A methionine near the very end of the target chain sits among side chains from all three binding loops of the starting nanobody. The target is the C-terminal domain of a vertebrate protein annotated as peptidase M1 leukotriene A4 hydrolase/aminopeptidase. Every structure and outcome here comes from computation, with nothing measured in the lab.

Target sequence: MQNYVTFHGCGKIVPDQLVLLLDLLLEEKTFCAKTLQCLKKTYTLQEQDAEVRHRWCELVIKHKYTPSYKDVETFLLQDQAMGVYLYGELMVNEDARQQELAHRCFAAVRDQMDVSCVKVVGEMLF

Starting nanobody: QVKLQESGGGLVQPGESLTLSCAVSVRRSIIFRMGWYRQAPGKQREMVASISFRGSTDYLDSVKGRFTVSRDNTKNTVKLQMNSLKPEDTAIYYCNAQLLRRPSLNDYWGQGTQVTVSS

The two are predicted to dock like this:
Amino acid sequence: MQNYVTFHGCGKIVPDQLVLLLDLLLEEKTFCAKTLQCLKKTYTLQEQDAEVRHRWCELVIKHKYTPSYKDVETFLLQDQAMGVYLYGELMVNEDARQQELAHRCFAAVRDQMDVSCVKVVGEMLF
Amino acid sequence: QVKLQESGGGLVQPGESLTLSCAVSVRRSIIFRMGWYRQAPGKQREMVASISFRGSTDYLDSVKGRFTVSRDNTKNTVKLQMNSLKPEDTAIYYCNAQLLRRPSLNDYWGQGTQVTVSS
Repeated sequence: MQNYVTFHGCGKIVPDQLVLLLDLLLEEKTFCAKTLQCLKKTYTLQEQDAEVRHRWCELVIKHKYTPSYKDVETFLLQDQAMGVYLYGELMVNEDARQQELAHRCFAAVRDQMDVSCVKVVGEMLF
Repeated sequence: QVKLQESGGGLVQPGESLTLSCAVSVRRSIIFRMGWYRQAPGKQREMVASISFRGSTDYLDSVKGRFTVSRDNTKNTVKLQMNSLKPEDTAIYYCNAQLLRRPSLNDYWGQGTQVTVSS
């Protein structure tokens, strides 16, 4: 999978290829922290478009990669519509840090969210 | 990709108990709500029990106190404990799951399991 994306890149990966790469990596059961750190740095994942950043957030949450929880917070504060789909991920791990992050972000943005999104996120948090 | 597999149906006498179970095979999706519906011959499908992500439950009035729904988020399973079964409980029981998967919240259904309470 890594070679597929590298083969297409002449020093720069296009967003659609990066999305495909991250989707494949999300199927992996485990990643060490060093691999996640390298992945973020290599592709500057926190600076990519929303589809890429959402998938990076999914990886961060799935693997409990605490160094990049700020990226998850930033995403939830900036993109309330796509962020709806991350709150369940934050709650399902039953991790106090992730649950606190979810509650803090929701409290900060709920007045800006569509009513149907507030209801869905509320049912997952409470 | 999304599979719901029910088990536990069968033929029983009035007053007996059955446990229905449903396993949901899914990737990268949050199961927002799970539940059980039933359909008797010539009748519309009706909600029997539902359980939210956080464990809040809702029941059809006629089964309250007799049926208990529970879920295990680790195994993505939902169970229906059916006690004090009555002939009017006879129906095909369907597992339902609502998945929160971009771009929407979608319902998925099992193939059904028959529960028959002899009269």

Numbering runs sequentially along each chain, without an antibody scheme. The methionine is the target's Met124, part of a greasy patch with Tyr85, Val92 and Val120. Acidic target residues lie nearby, including Glu123 on one side and Asp23, Glu27 and Glu58 on the other. All edits are in the binder, and each design is compared with the template, the best design so far.

The first design combines R28Y and R54H. In CDR1, Arg28 forms salt bridges with the target's Asp23 and Glu58, while Arg54 in CDR2 lies against target Met124, Leu125 and Phe126. Predicted affinity is far lower. No reliable pose emerges, so the loss of positive charge near an acidic surface is only a possible explanation.

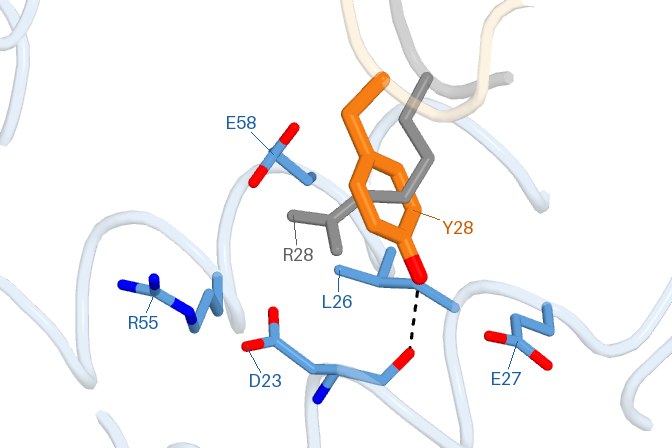
R28Y near target Asp23, Arg55 and Glu58, with the old side chain in gray, the new one in orange and target residues in blue. Throughout, dashed lines are the polar contacts of just the one model drawn; the text goes by what most predictions agree on, which may be fewer bonds.

F32Y and F53Y each add a hydroxyl to a ring. Phe32 rests on the target's Val120, Glu123 and Met124, and Phe53 on its Met91, Val92 and Met124. The pair is predicted to boost binding and becomes the template. Tyr32 keeps the same partners, while Tyr53 lets go of Met91. The binder's Arg102 takes over the salt bridge to Asp23 from Arg28. Tyrosine may suit a greasy patch with a polar rim, though neither edit can be credited alone.

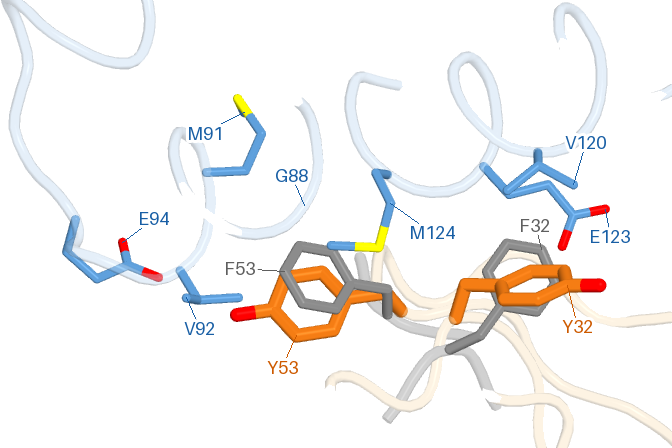
F32Y and F53Y among target Val92, Val120, Glu123 and Met124.

Next come R33K and L100R. Arg33 pairs with the target's Glu123, and Leu100 in CDR3 nestles against its Val84, Tyr85, Val120 and Met124. The edits are predicted to be very harmful, and the complex cannot be modelled with confidence. Pushing a charge into leucine's hydrophobic surroundings is a likely cost, and the shorter lysine may also hold Glu123 less well.

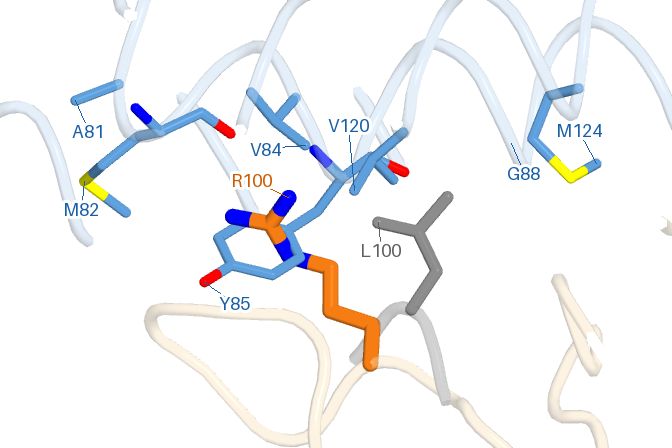
L100R laid onto the template's pose, near target Val84, Tyr85, Val120 and Met124.

S104N and L105I alter neighbors in CDR3. The backbone of Ser104 hydrogen-bonds to target Tyr85, while Leu105 only grazes Tyr85 and Val120. Predicted affinity falls sharply. Asn104 keeps the hydrogen bond and Ile105 settles against Val120, although the binder's Leu100 loses Val84. These small changes do not explain so large a drop.

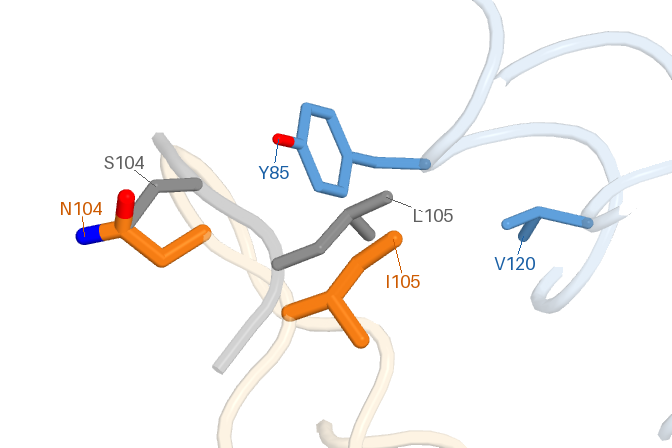
S104N and L105I beside target Tyr85 and Val120.

R54Y and R101Y swap arginines for tyrosines. Arg54 covers the target's last residues, Met124 to Phe126, whereas Arg101 just brushes its Tyr85. This design is predicted to diminish binding greatly, and it yields no dependable pose. A rigid ring may fit the end of the target chain less well than a long, flexible side chain.

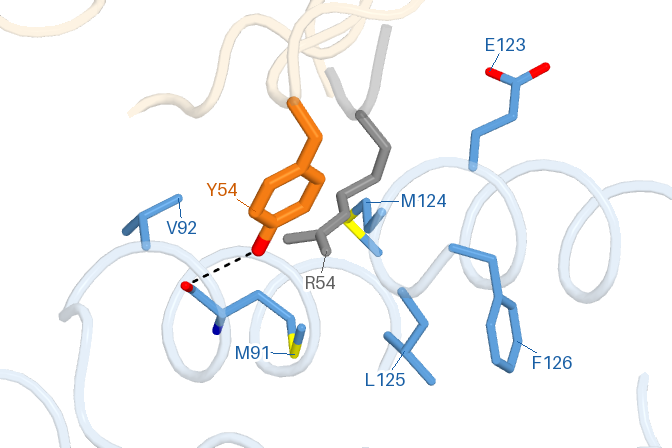
R54Y near target Met124, Leu125 and Phe126.

R54S and R102G shorten two long side chains. Arg54 lies along the target's tail, and Arg102 bridges to its Asp23 and Glu58 while leaning on its His54, Arg55 and Tyr85. The result is a much lower predicted affinity. The binder shifts, with Ser54 hydrogen-bonding to Glu123 and Gly102 hardly reaching Ala81. Its Ile30 and Tyr53 both leave Val92, which suggests that the arginines help hold the loops over the greasy patch.

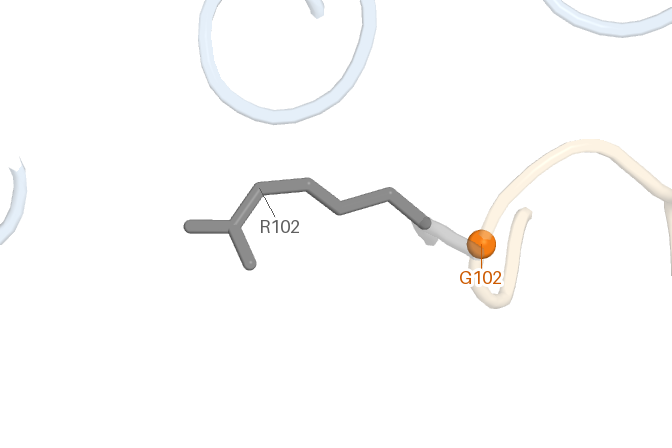
R102G, with the old binder laid onto the new pose and no target residue close enough to be drawn.

Another design pairs R102G with I30L. Arg102 supplies the salt bridges to Asp23 and Glu58, and Ile30 fits against the target's Gly88, Glu89, Val92 and Met124. Together the edits are predicted to be strongly harmful, with no trustworthy pose to inspect. Losing those salt bridges could be enough, so this says little about leucine itself.

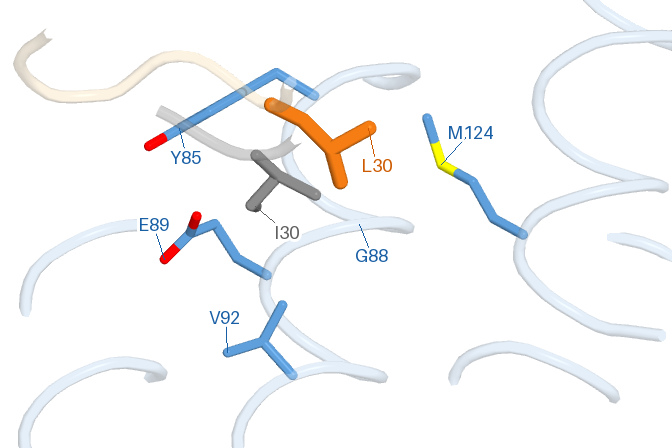
I30L among target Gly88, Glu89, Val92 and Met124.

Y32F and Y53R revisit the tyrosines, which lie on target Val120, Glu123 and Met124 (Tyr32) and on Val92 and Met124 (Tyr53). The change is predicted to be harmless but no real help, so the template stays. In a shifted pose, Phe32 moves onto Gly88, Met91 and Val92, and Arg53 forms a salt bridge with the target's Glu94. The binder's Arg27 and Arg28 lose their bridges to Glu27 and Glu58, so gains and losses may cancel.

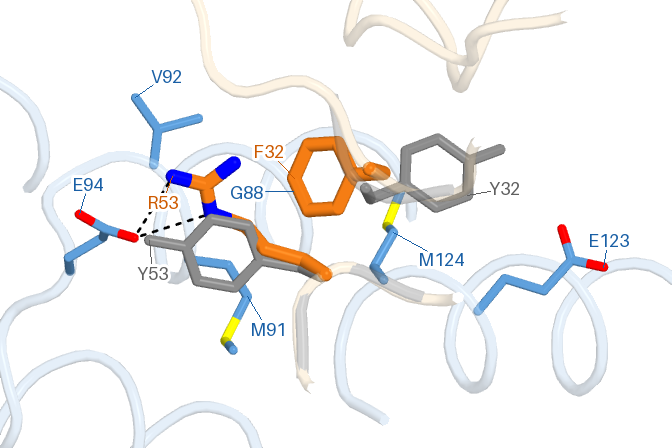
Y32F and Y53R near target Met91, Val92, Glu94 and Met124, with the old binder laid onto the new pose.

S52A and P103G both trim the binder. Ser52 sits against target Glu123, and the backbone of Pro103 hydrogen-bonds to target Tyr85. Predicted affinity is higher, and both edits enter the template. Ala52 still touches Glu123, while Gly103 has no lasting contact. Elsewhere, Tyr32 gains a hydrogen bond to Glu123, Tyr53 gains one to Glu94, and Ile30 reaches Tyr85, although Leu100 leaves Val120 and Met124. Perhaps a smaller residue and a more flexible CDR3 let their neighbors settle.

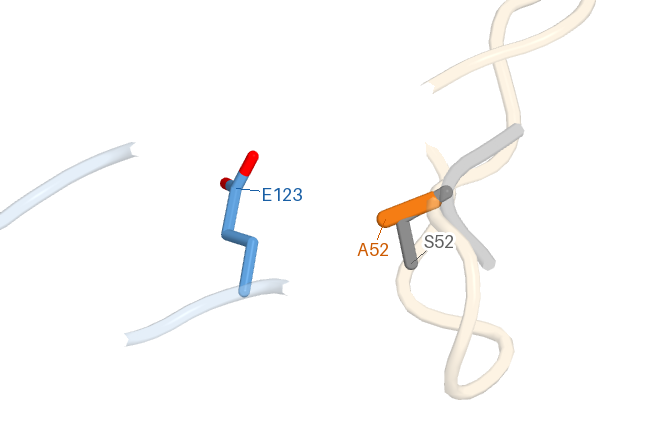
S52A beside target Glu123.

In CDR2, R54G removes the side chain that lies on target Met124, Leu125 and Phe126, and S56N changes a serine with no stable contact. The combination is predicted to diminish binding severely. Gly54 and Asn56 each only skim Glu123, and Tyr53 loses its hydrogen bond to Glu94. Uncovering the target's hydrophobic tail is the likeliest cost.

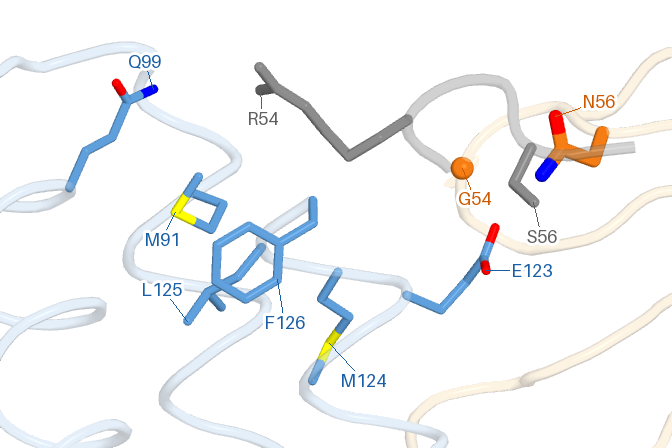
R54G and S56N near target Glu123, Met124, Leu125 and Phe126.

I30S and R102M come next. Ile30 now spans the target's Tyr85, Gly88, Glu89, Val92 and Met124, and Arg102 still pairs with its Asp23 and Glu58. Predicted affinity ends up far below the template's. The pose moves, leaving Ser30 with only Met124 and Met102 with a backbone hydrogen bond to Tyr85. Serine is probably too small and polar for the patch, and methionine offers length without charge.

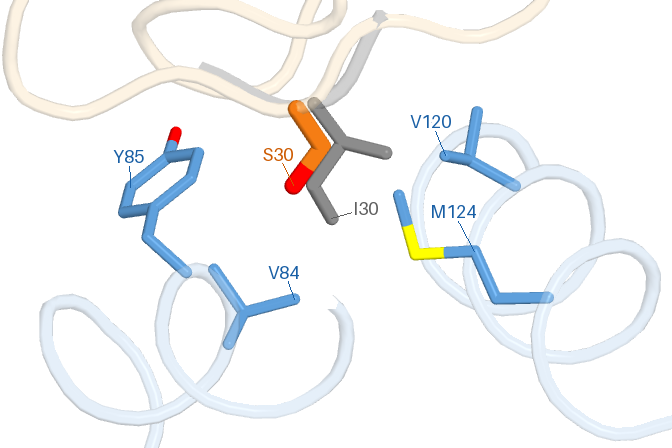
I30S near target Val84, Tyr85, Val120 and Met124, with the old binder laid onto the new pose.

R102K changes the kind of positive group facing target Asp23 and Glu58, while L105E puts an acid in place of a leucine that scarcely meets Val120. The pair is predicted to be highly harmful. Lys102 touches the target's His54 and Tyr85 but makes neither salt bridge, and it remains near the like charge of Arg55. Glu105 finds no steady partner. Arginine's reach and broad guanidinium group may matter as much as its charge.

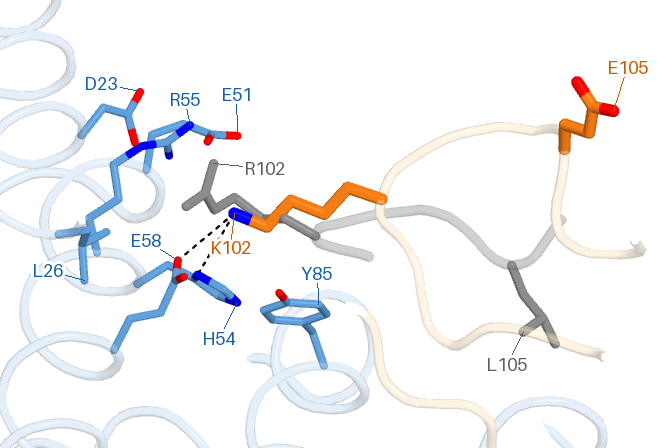
R102K and L105E, with target Asp23, His54, Arg55, Glu58 and Tyr85.

R28T and L100F follow. In this template Arg28 pairs with target Glu27, and Leu100 rests on target Val84 and Tyr85. A large fall in affinity is predicted, and no convincing pose is found. Threonine cannot make the salt bridge, and phenylalanine may be too bulky for leucine's place. Either could be responsible.

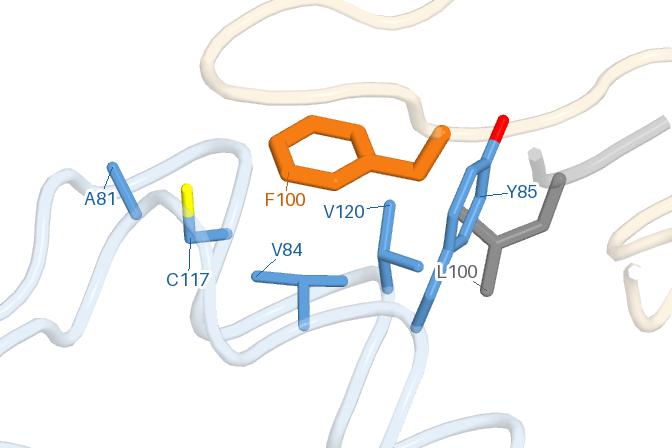
L100F near target Val84, Tyr85 and Val120.

R28Y returns, this time with L105P, replacing the arginine paired with target Glu27 and the leucine at the fringe of Val120. These edits are predicted to diminish binding by a wide margin. Tyr28 lies against the target's Lys62, and Pro105 makes no regular contact. The binder's Ile30 comes away from Tyr85, Glu89 and Val92, which suggests that CDR1 has slipped from its seat.

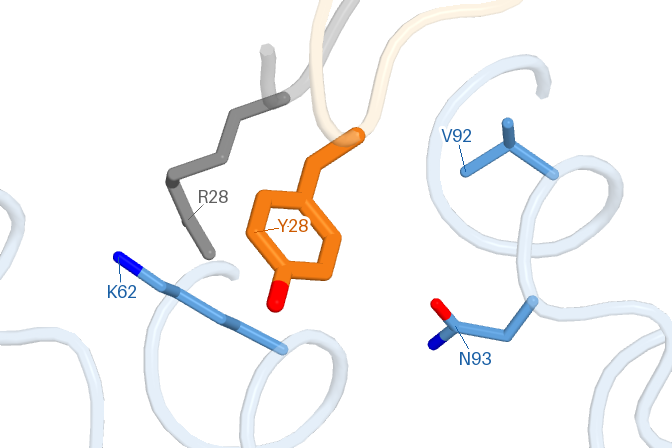
R28Y near target Lys62, Val92 and Asn93, with the old binder laid onto the new pose.

R54Q and N106D both make the binder less positive. Arg54 lies over target Met124, Leu125 and Phe126, while Asn106 has no consistent partner. The design is predicted to be helpful and becomes the template. Gln54 keeps the packing and adds hydrogen bonds to the backbone of Met124 and Leu125. An amide suits the exposed backbone at the end of a helix, which may explain the gain. Asp106 makes no steady contact, though an indirect contribution remains possible.

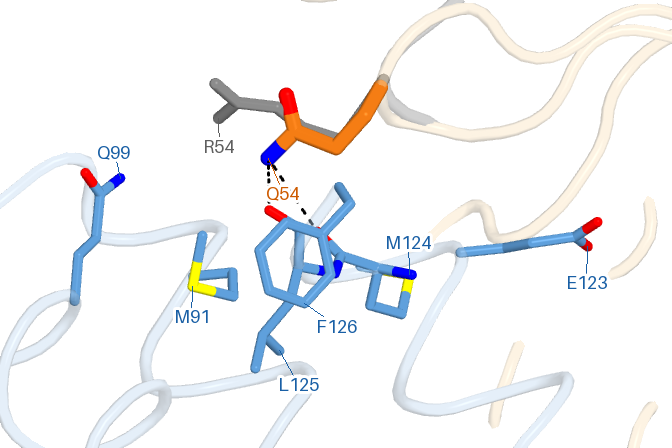
R54Q against target Met124, Leu125 and Phe126.

R33N and Q54K replace the arginine bridging to target Glu123 and the glutamine bonded to the target's backbone. Predicted affinity drops steeply. Asn33 is left at the edge of Glu123, and Lys54 touches Leu125 and Phe126 without the hydrogen bonds. Losing polar anchors on both sides of Met124 is a plausible cause.

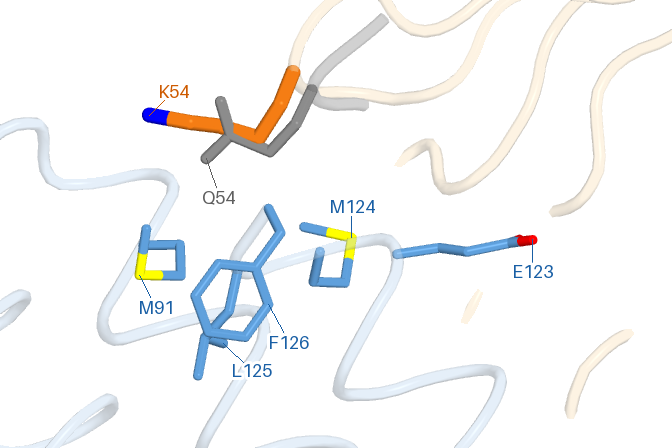
Q54K near target Met124, Leu125 and Phe126.

Y32L and Y53F remove the hydroxyls, and one ring as well. Tyr32 covers target Val120, Glu123 and Met124 and hydrogen-bonds to Glu123, while Tyr53 rests on Val92 and Met124. The edits are predicted to be harmful, though less so than the other losing pairs. Phe53 regains Met91, but Leu32 holds only Met124, and the binder's Arg33 loses its salt bridge to Glu123. The weaker grip around that glutamate probably accounts for the decline.

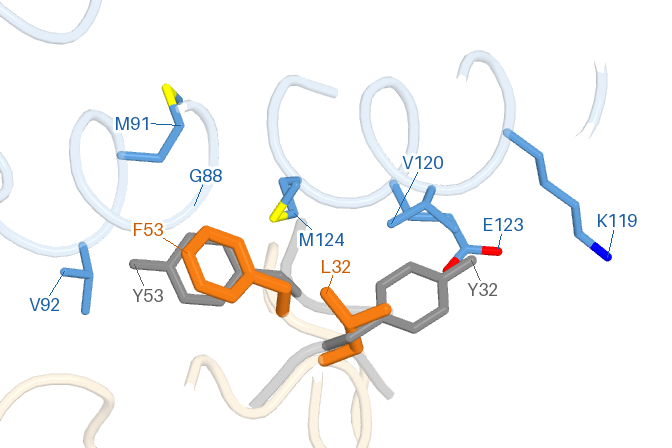
Y32L and Y53F among target Met91, Val92, Val120, Glu123 and Met124.

The best design overall carries F32Y, S52A, F53Y, R54Q, P103G and N106D. Its interface is modelled with confidence, and its predicted affinity is far higher than that of the starting nanobody.

Final sequence: QVKLQESGGGLVQPGESLTLSCAVSVRRSIIYRMGWYRQAPGKQREMVASIAYQGSTDYLDSVKGRFTVSRDNTKNTVKLQMNSLKPEDTAIYYCNAQLLRRGSLDDYWGQGTQVTVSS

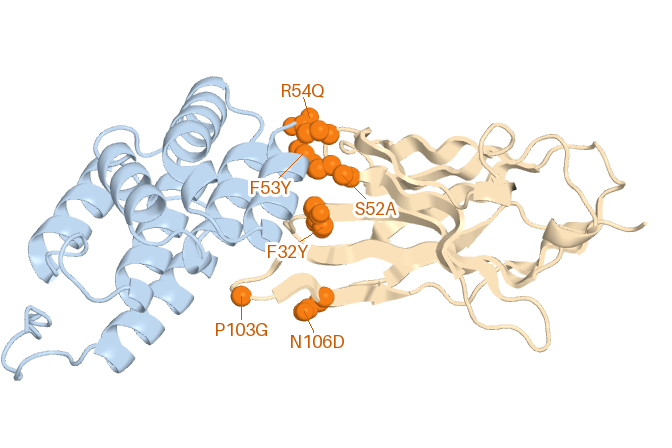
The final complex, with the target in pale blue, the binder in pale orange and the side chains that differ from the start as orange spheres.

Because the edits came in pairs, the lessons for single positions are inferences. The predictions favor a binder that covers the target's greasy patch and hydrogen-bonds around its rim. That means isoleucine at binder position 30 against Tyr85 and Val92, leucine at 100 against Val84 and Tyr85, and tyrosines at 32 and 53 around Met124. Position 54 does best with a glutamine, long enough to lie on the target's tail and able to bond to its backbone. A small alanine at 52 and a flexible glycine at 103 fit this arrangement.

For the acidic flanks, the predictions favor arginines: binder Arg33 for Glu123, Arg102 for Asp23 and Glu58, and Arg27 for Glu27. They argue against replacing Arg33 or Arg102, even with lysine, and against tiny or aromatic residues at 54, a small polar one at 30, or a charged or bulky one at 100. Arg28 and Leu105 are also best left alone, since every design that changed either has a much lower predicted affinity.